User: What is the target, and where does the binder sit?

Target: MADAGMDVLRLAGEVLRDTDDAAAAAHRFEALASWVFNLGATNLSSSTMLKRIKEKRWEDAAREMLRWDKATVDGVKKTLPGLTKRRQSEAHYFLTGEVVIF

Starting nanobody: EVQLVESGGGLVQAGGSLRLSCAASGSISGLIAVGWYRQAPGKQRVVVASITRGGLTIYSNSVKGRFTISRDNAKNTVYLQMNSLKPEDTAVYYCWLKLEGKRVYWGQGTQVTVSS

Structure prediction before any mutation:
Amino acid sequence: MADAGMDVLRLAGEVLRDTDDAAAAAHRFEALASWVFNLGATNLSSSTMLKRIKEKRWEDAAREMLRWDKATVDGVKKTLPGLTKRRQSEAHYFLTGEVVIF
Amino acid sequence: EVQLVESGGGLVQAGGSLRLSCAASGSISGLIAVGWYRQAPGKQRVVVASITRGGLTIYSNSVKGRFTISRDNAKNTVYLQMNSLKPEDTAVYYCWLKLEGKRVYWGQGTQVTVSS
Repeated sequence: MADAGMDVLRLAGEVLRDTDDAAAAAHRFEALASWVFNLGATNLSSSTMLKRIKEKRWEDAAREMLRWDKATVDGVKKTLPGLTKRRQSEAHYFLTGEVVIF
Repeated sequence: EVQLVESGGGLVQAGGSLRLSCAASGSISGLIAVGWYRQAPGKQRVVVASITRGGLTIYSNSVKGRFTISRDNAKNTVYLQMNSLKPEDTAVYYCWLKLEGKRVYWGQGTQVTVSS
């Protein structure tokens, strides 16, 4: 988790801190750290999601977060319901700061 | 302060439809998202649907394709259109609203009962 948080700060820290809303900065960071812990910094660094974050297009960034709910199972890339639920909770927390169950 | 009042619940036969409404009053500024959660007897509360200021919707898998969330910004009202209702949709439905820099606001709930 510490490595994921450091990766988020390296990749998006400047834009995340560029706000008067300290609570929003915190929950955006925490949601991204959870996402990076699960999916890795390389996926963030090359993502459309990061581009939207740097543009401060928070809803569009959340939309991109939601798309990352697939894994390769037996050589086939498919949507996993558990990943979908995790992305939904992460996107909700990213936008609202509320931890919820979907 | 913000107050949320739900309406539109009731008793309906399986396969039927209901439309829930949630009217928001008070100082509505800086909307981030609004939505619905439900709680059935003896179950934990779960989010059913949410919609952001910009129109991004998120649905739980159990209702996706059957329920539609929408907003009427002029009336500060959010709707949940519930189609193809099933007995397992029976619950108290609560609306919720999140504003920038504020806690989440919750309504008092409206009962939906779906008979087989």

Reply: The target is lysozyme. The site spans helical residues, including E59, L66, Q88, H92 and L95, and the tail from E98 to F102. Numbering is sequential along each chain, not by an antibody scheme. All structures and outcomes here are computed, not measured.

User: Each round edits the parent, the best design so far. What does G101R in CDR3 do?

Reply: Predicted affinity is higher. Glycine only grazes the target's D21, whereas arginine rests against it and forms a salt bridge with D20. A long, positive side chain seems to suit this acidic loop. R101 joins the parent.

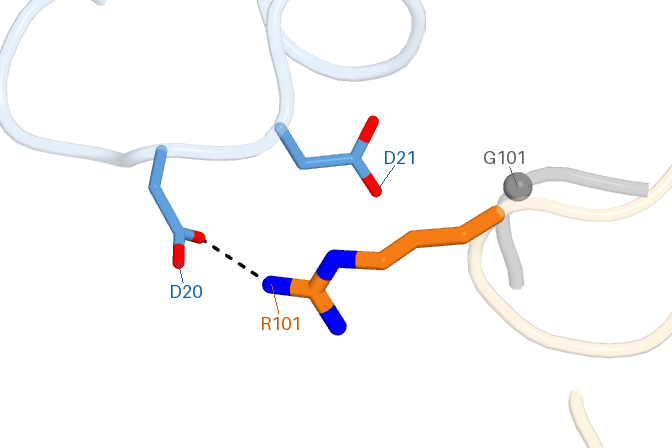
G101R beside the target's D20 and D21, with the old residue gray, the new orange and the target's blue. Only one of the repeated predictions is pictured each time, with dashes for its possible hydrogen bonds; the text follows the consensus of the predictions, so the two can differ.

User: And L56F in CDR2?

Reply: Predicted affinity falls sharply, so leucine stays. Phenylalanine keeps leucine's contacts with the target's A62, R63 and L66 and adds E59 and L95. Despite further gains nearby, the binder's I32 loses L95, T52 stops packing on E59, and G54 loses its hydrogen bond to E59. The ring probably displaces its neighbors.

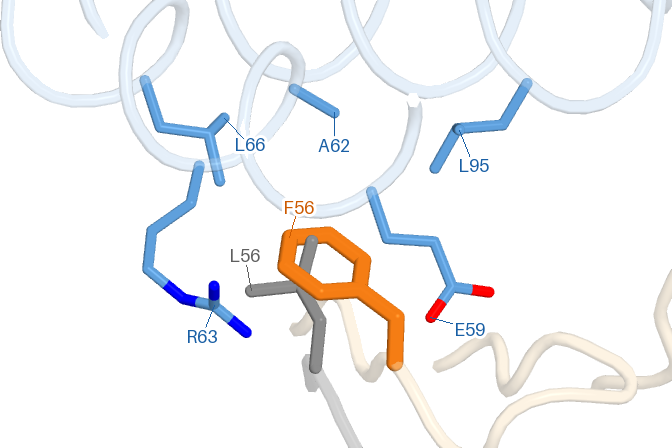
L56F with the target's E59, A62, R63, L66 and L95.

User: What about R53H with G54N, both in CDR2?

Reply: The pair lowers predicted affinity and is dropped. H53 gains a backbone hydrogen bond to the target's E59, while N54 keeps glycine's bond and adds further bonding and packing there. These gains don't explain the decline.

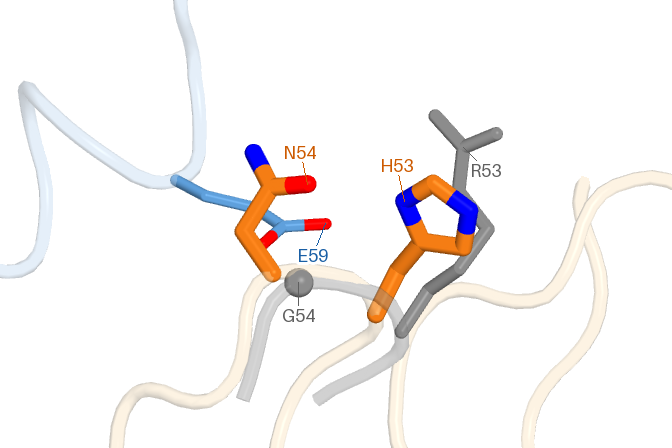
R53H and G54N near the target's E59.

User: And R53W alone?

Reply: Predicted affinity is lower, so arginine remains. Both side chains only brush the target's E59, leaving no clear explanation in the contacts. Arginine's charge may help at a distance.

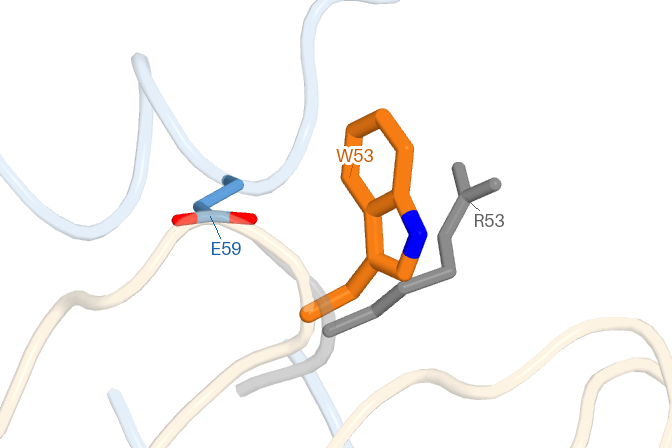
R53W near the target's E59.

User: How does A33M in CDR1 fare?

Reply: It raises predicted affinity and is carried forward. Alanine scarcely reaches the target's T96, but methionine lies against H92, L95 and T96. Its flexible, nonpolar chain likely fills space along this helix.

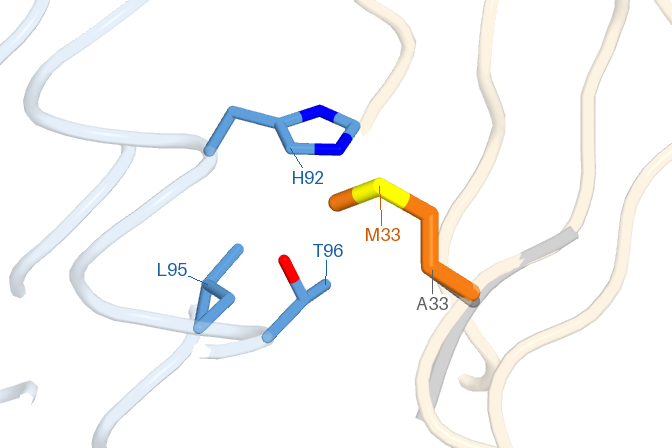
A33M with the target's H92, L95 and T96.

User: What does G55Y do in CDR2?

Reply: Predicted affinity is about the same, and the parent keeps glycine. Either residue only skims the target's E59, so the ring appears to find nothing to grip.

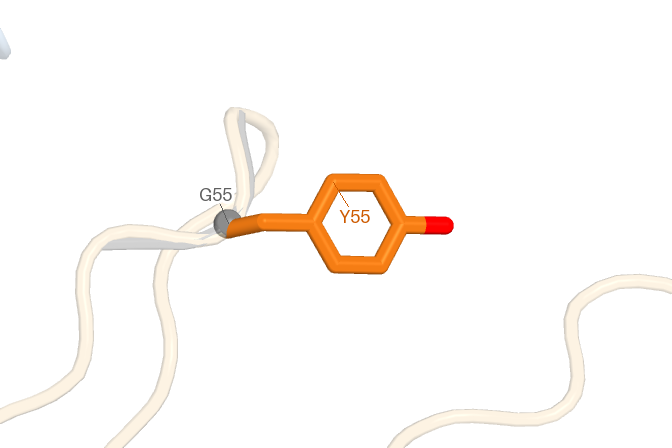
G55Y, with no target residue close enough to draw.

User: And L56G?

Reply: Predicted affinity is much lower, so the swap is discarded. Leucine's packing against the target's A62, R63 and L66 vanishes, leaving no lasting contact. Together with phenylalanine's result, this suggests a spot suited to a medium-sized hydrophobic side chain.

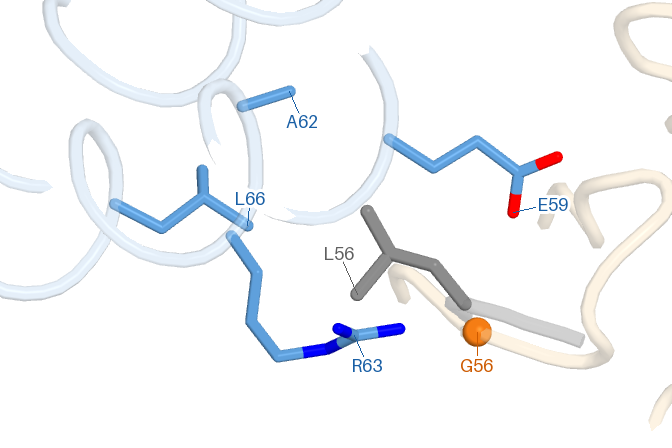
L56G with the target's E59, A62, R63 and L66.

User: What about Y59L in CDR2?

Reply: There is little change in predicted affinity, and tyrosine stays. Both residues hydrogen-bond to the target's Q88 through the backbone, which may explain why the side chain matters little.

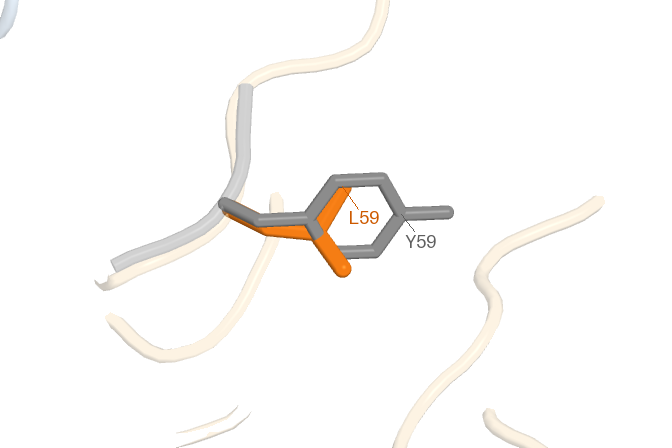
Y59L, with no target residue near enough to show.

User: And T52I in CDR2?

Reply: Predicted affinity drops, so threonine is retained. Isoleucine still touches the target's E59 and adds L95, but lacks the hydroxyl that bonds to E59. The binder's G54 also loses its E59 bond, and L56 leaves A62 and L66. New links, including a salt bridge from the binder's R53 to E59, apparently don't compensate.

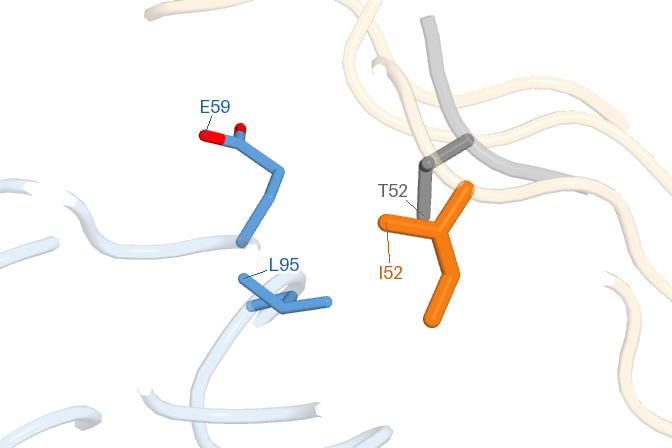
T52I with the target's E59 and L95.

User: What happens with L56F and Y59F together?

Reply: Predicted affinity is lower, and neither is kept. F56 holds the target's R63 and L66 but loses A62, and the binder's I58 loses L66. F59 preserves the backbone bond to Q88. The earlier L56F round makes that swap the likelier cause.

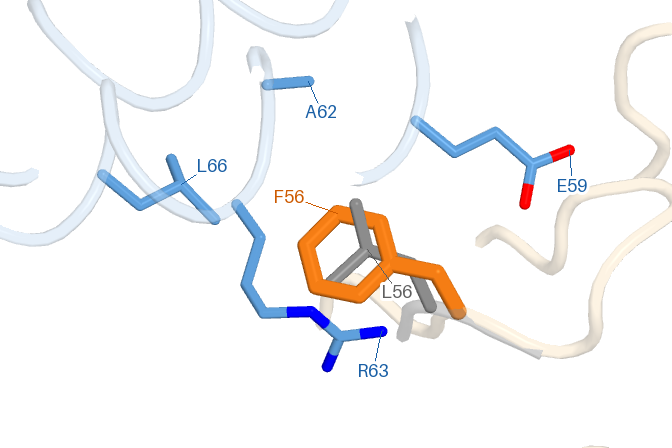
L56F with the target's E59, A62, R63 and L66.

User: And M33A with V104A in CDR3?

Reply: This lowers predicted affinity, so the parent stands. A33 gives up methionine's packing on the target's H92, L95 and T96. A104 all but leaves E98, which the binder's W96 now touches. Undoing the earlier methionine gain probably contributes, while valine's share is unclear.

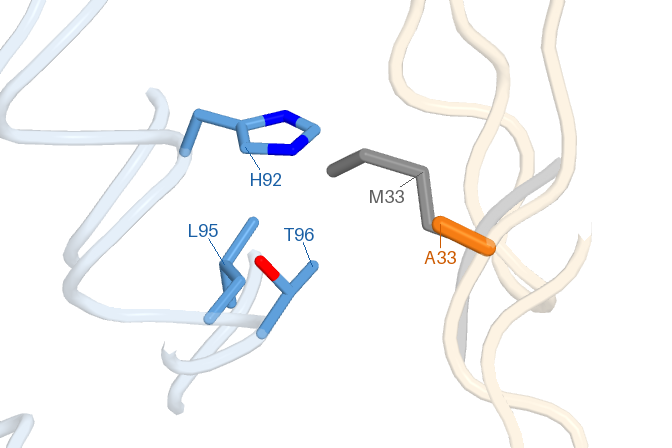
M33A with the target's H92, L95 and T96.

User: What about Y59V with W96F in CDR3?

Reply: Predicted affinity rises, and both enter the parent. V59 keeps the backbone bond to the target's Q88, and F96 lies against H92 as tryptophan does. The smaller ring may fit more easily, but these contacts don't explain the gain, and neither swap can take sole credit.

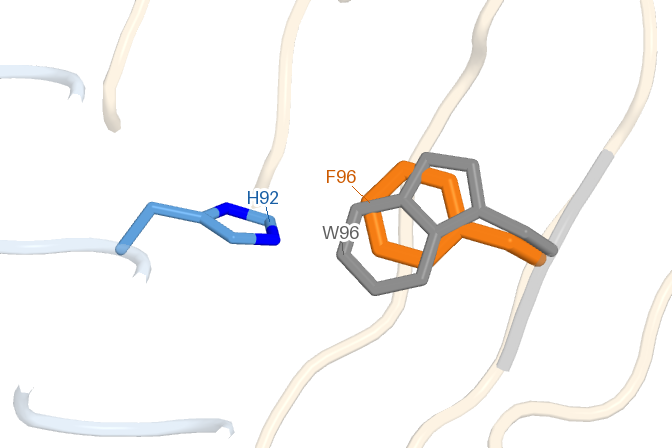
W96F beside the target's H92.

User: And M33N with I58Y in CDR2?

Reply: Predicted affinity is far lower, with no reliable pose, so both are dropped. In the parent, M33 covers the target's L95 and T96, while I58 nestles among L66, Q88 and F102. Asparagine may be too short and polar, or tyrosine too bulky, but the new contacts are unknown.

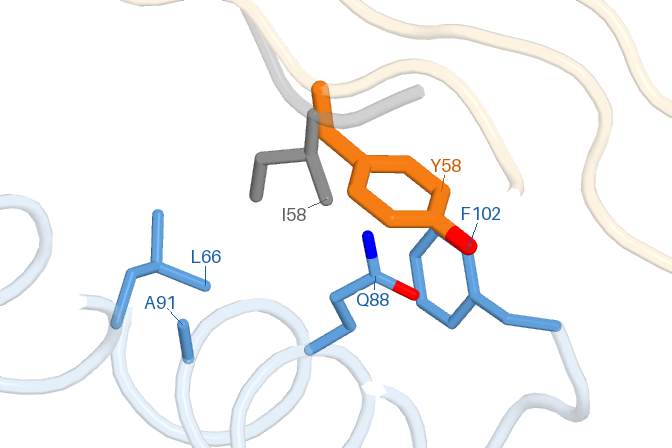
I58Y laid onto the parent's pose, with the target's L66, Q88, A91 and F102.

User: How do T52V and R53L fare together?

Reply: They make predicted affinity much lower, and the parent is unchanged. V52 trades threonine's bond and packing at the target's E59 for contact with L95, while L53, like arginine, hardly meets E59. The binder shifts, and its I32 loses L95. The missing hydroxyl echoes T52I, though the lost charge may also matter.

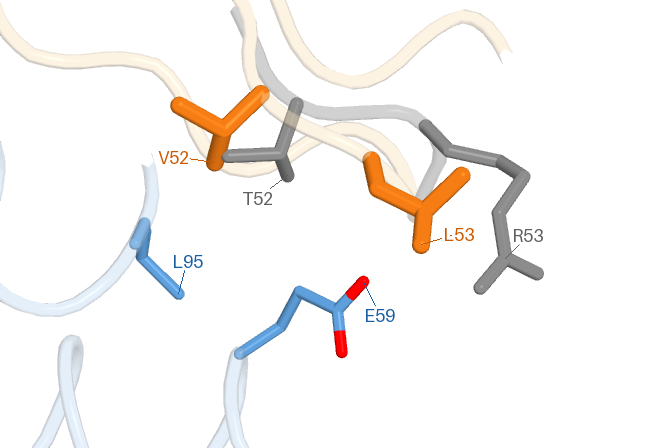
T52V and R53L with the target's E59 and L95.

User: And I32M in CDR1?

Reply: Predicted affinity goes down, so isoleucine stays. Methionine loses nearly all its contact with the target's L95, although the binder's R101 gains a salt bridge to D21. The compact, branched isoleucine probably fits better.

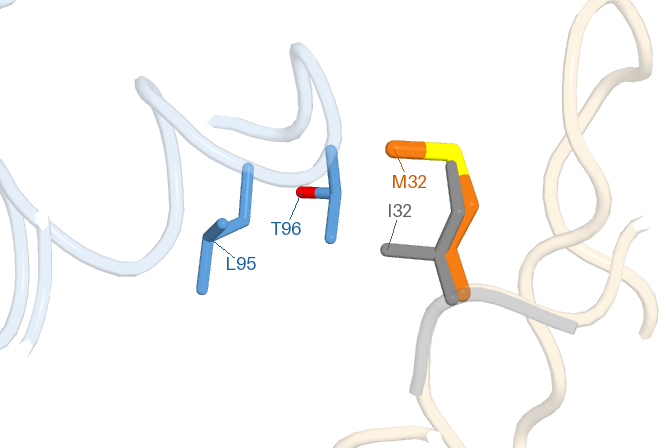
I32M with the target's L95 and T96.

User: What about G54H with I58W?

Reply: Predicted affinity is far lower and the pose is uncertain, so neither is kept. The parent's G54 bonds to the target's E59 through its backbone, and I58 meets L66, Q88 and F102. Added bulk could disturb either spot, but the effects can't be separated.

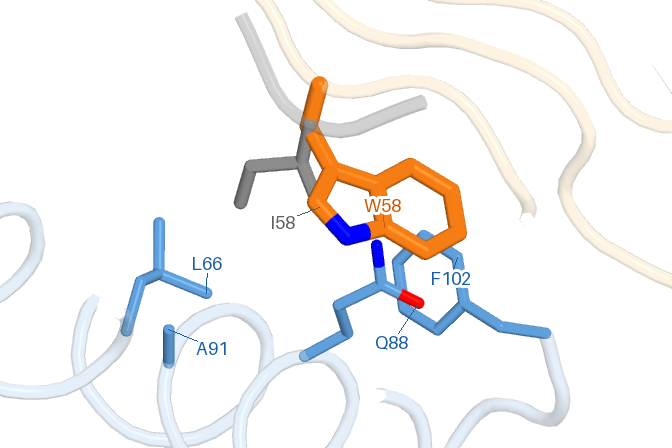
I58W laid onto the parent's pose, with the target's L66, Q88, A91 and F102.

User: And F96Y?

Reply: Predicted affinity holds about level, and phenylalanine remains. Tyrosine keeps the packing on the target's H92 and adds a hydrogen bond, while the binder's M33 also touches H92. The new bond may only repay the cost of shedding water.

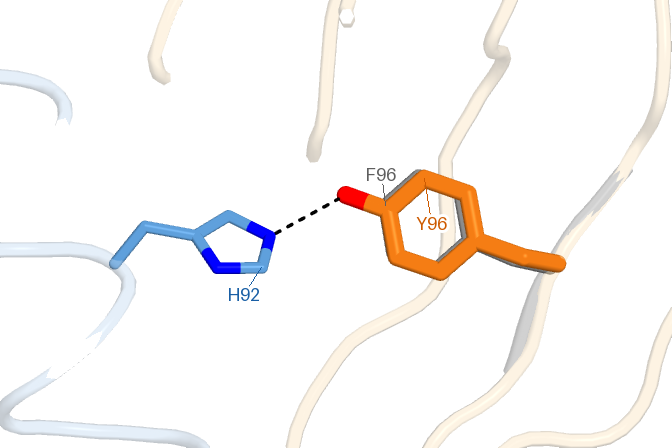
F96Y beside the target's H92.

User: Which design is best overall?

Reply: It carries A33M, Y59V, W96F and G101R, with a confidently modelled interface and far higher predicted affinity than the start.

Final nanobody: EVQLVESGGGLVQAGGSLRLSCAASGSISGLIMVGWYRQAPGKQRVVVASITRGGLTIVSNSVKGRFTISRDNAKNTVYLQMNSLKPEDTAVYYCFLKLERKRVYWGQGTQVTVSS

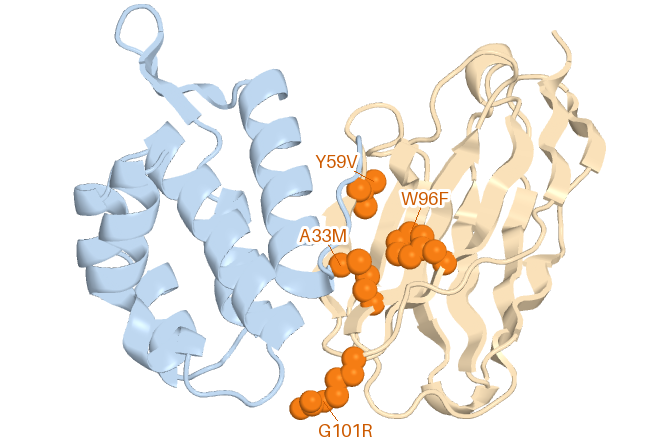
The final complex, target pale blue and binder pale orange, with side chains that differ from the start as orange spheres.

User: What does this target want from a binder?

Reply: The predictions favor hydrophobic cover for its helices: branched I32 against the target's L95, M33 over L95 and T96, medium-sized L56 against A62, R63 and L66, and a ring such as F96 against H92. They also favor R101 facing the acidic D20 and D21, and T52's hydroxyl toward E59, with G54 and R53 retained nearby.

The binder's I58 packs between the target's L66 and F102, and framework V46 and V47 hold the tail, though no round changes those valines. Binder positions 55 and 59 appear tolerant.

The predictions argue against glycine or phenylalanine at binder position 56, nonpolar replacements for T52 and, less certainly because those swaps come in pairs, large rings at 58. Extra contacts seem to offer little when they unseat existing ones.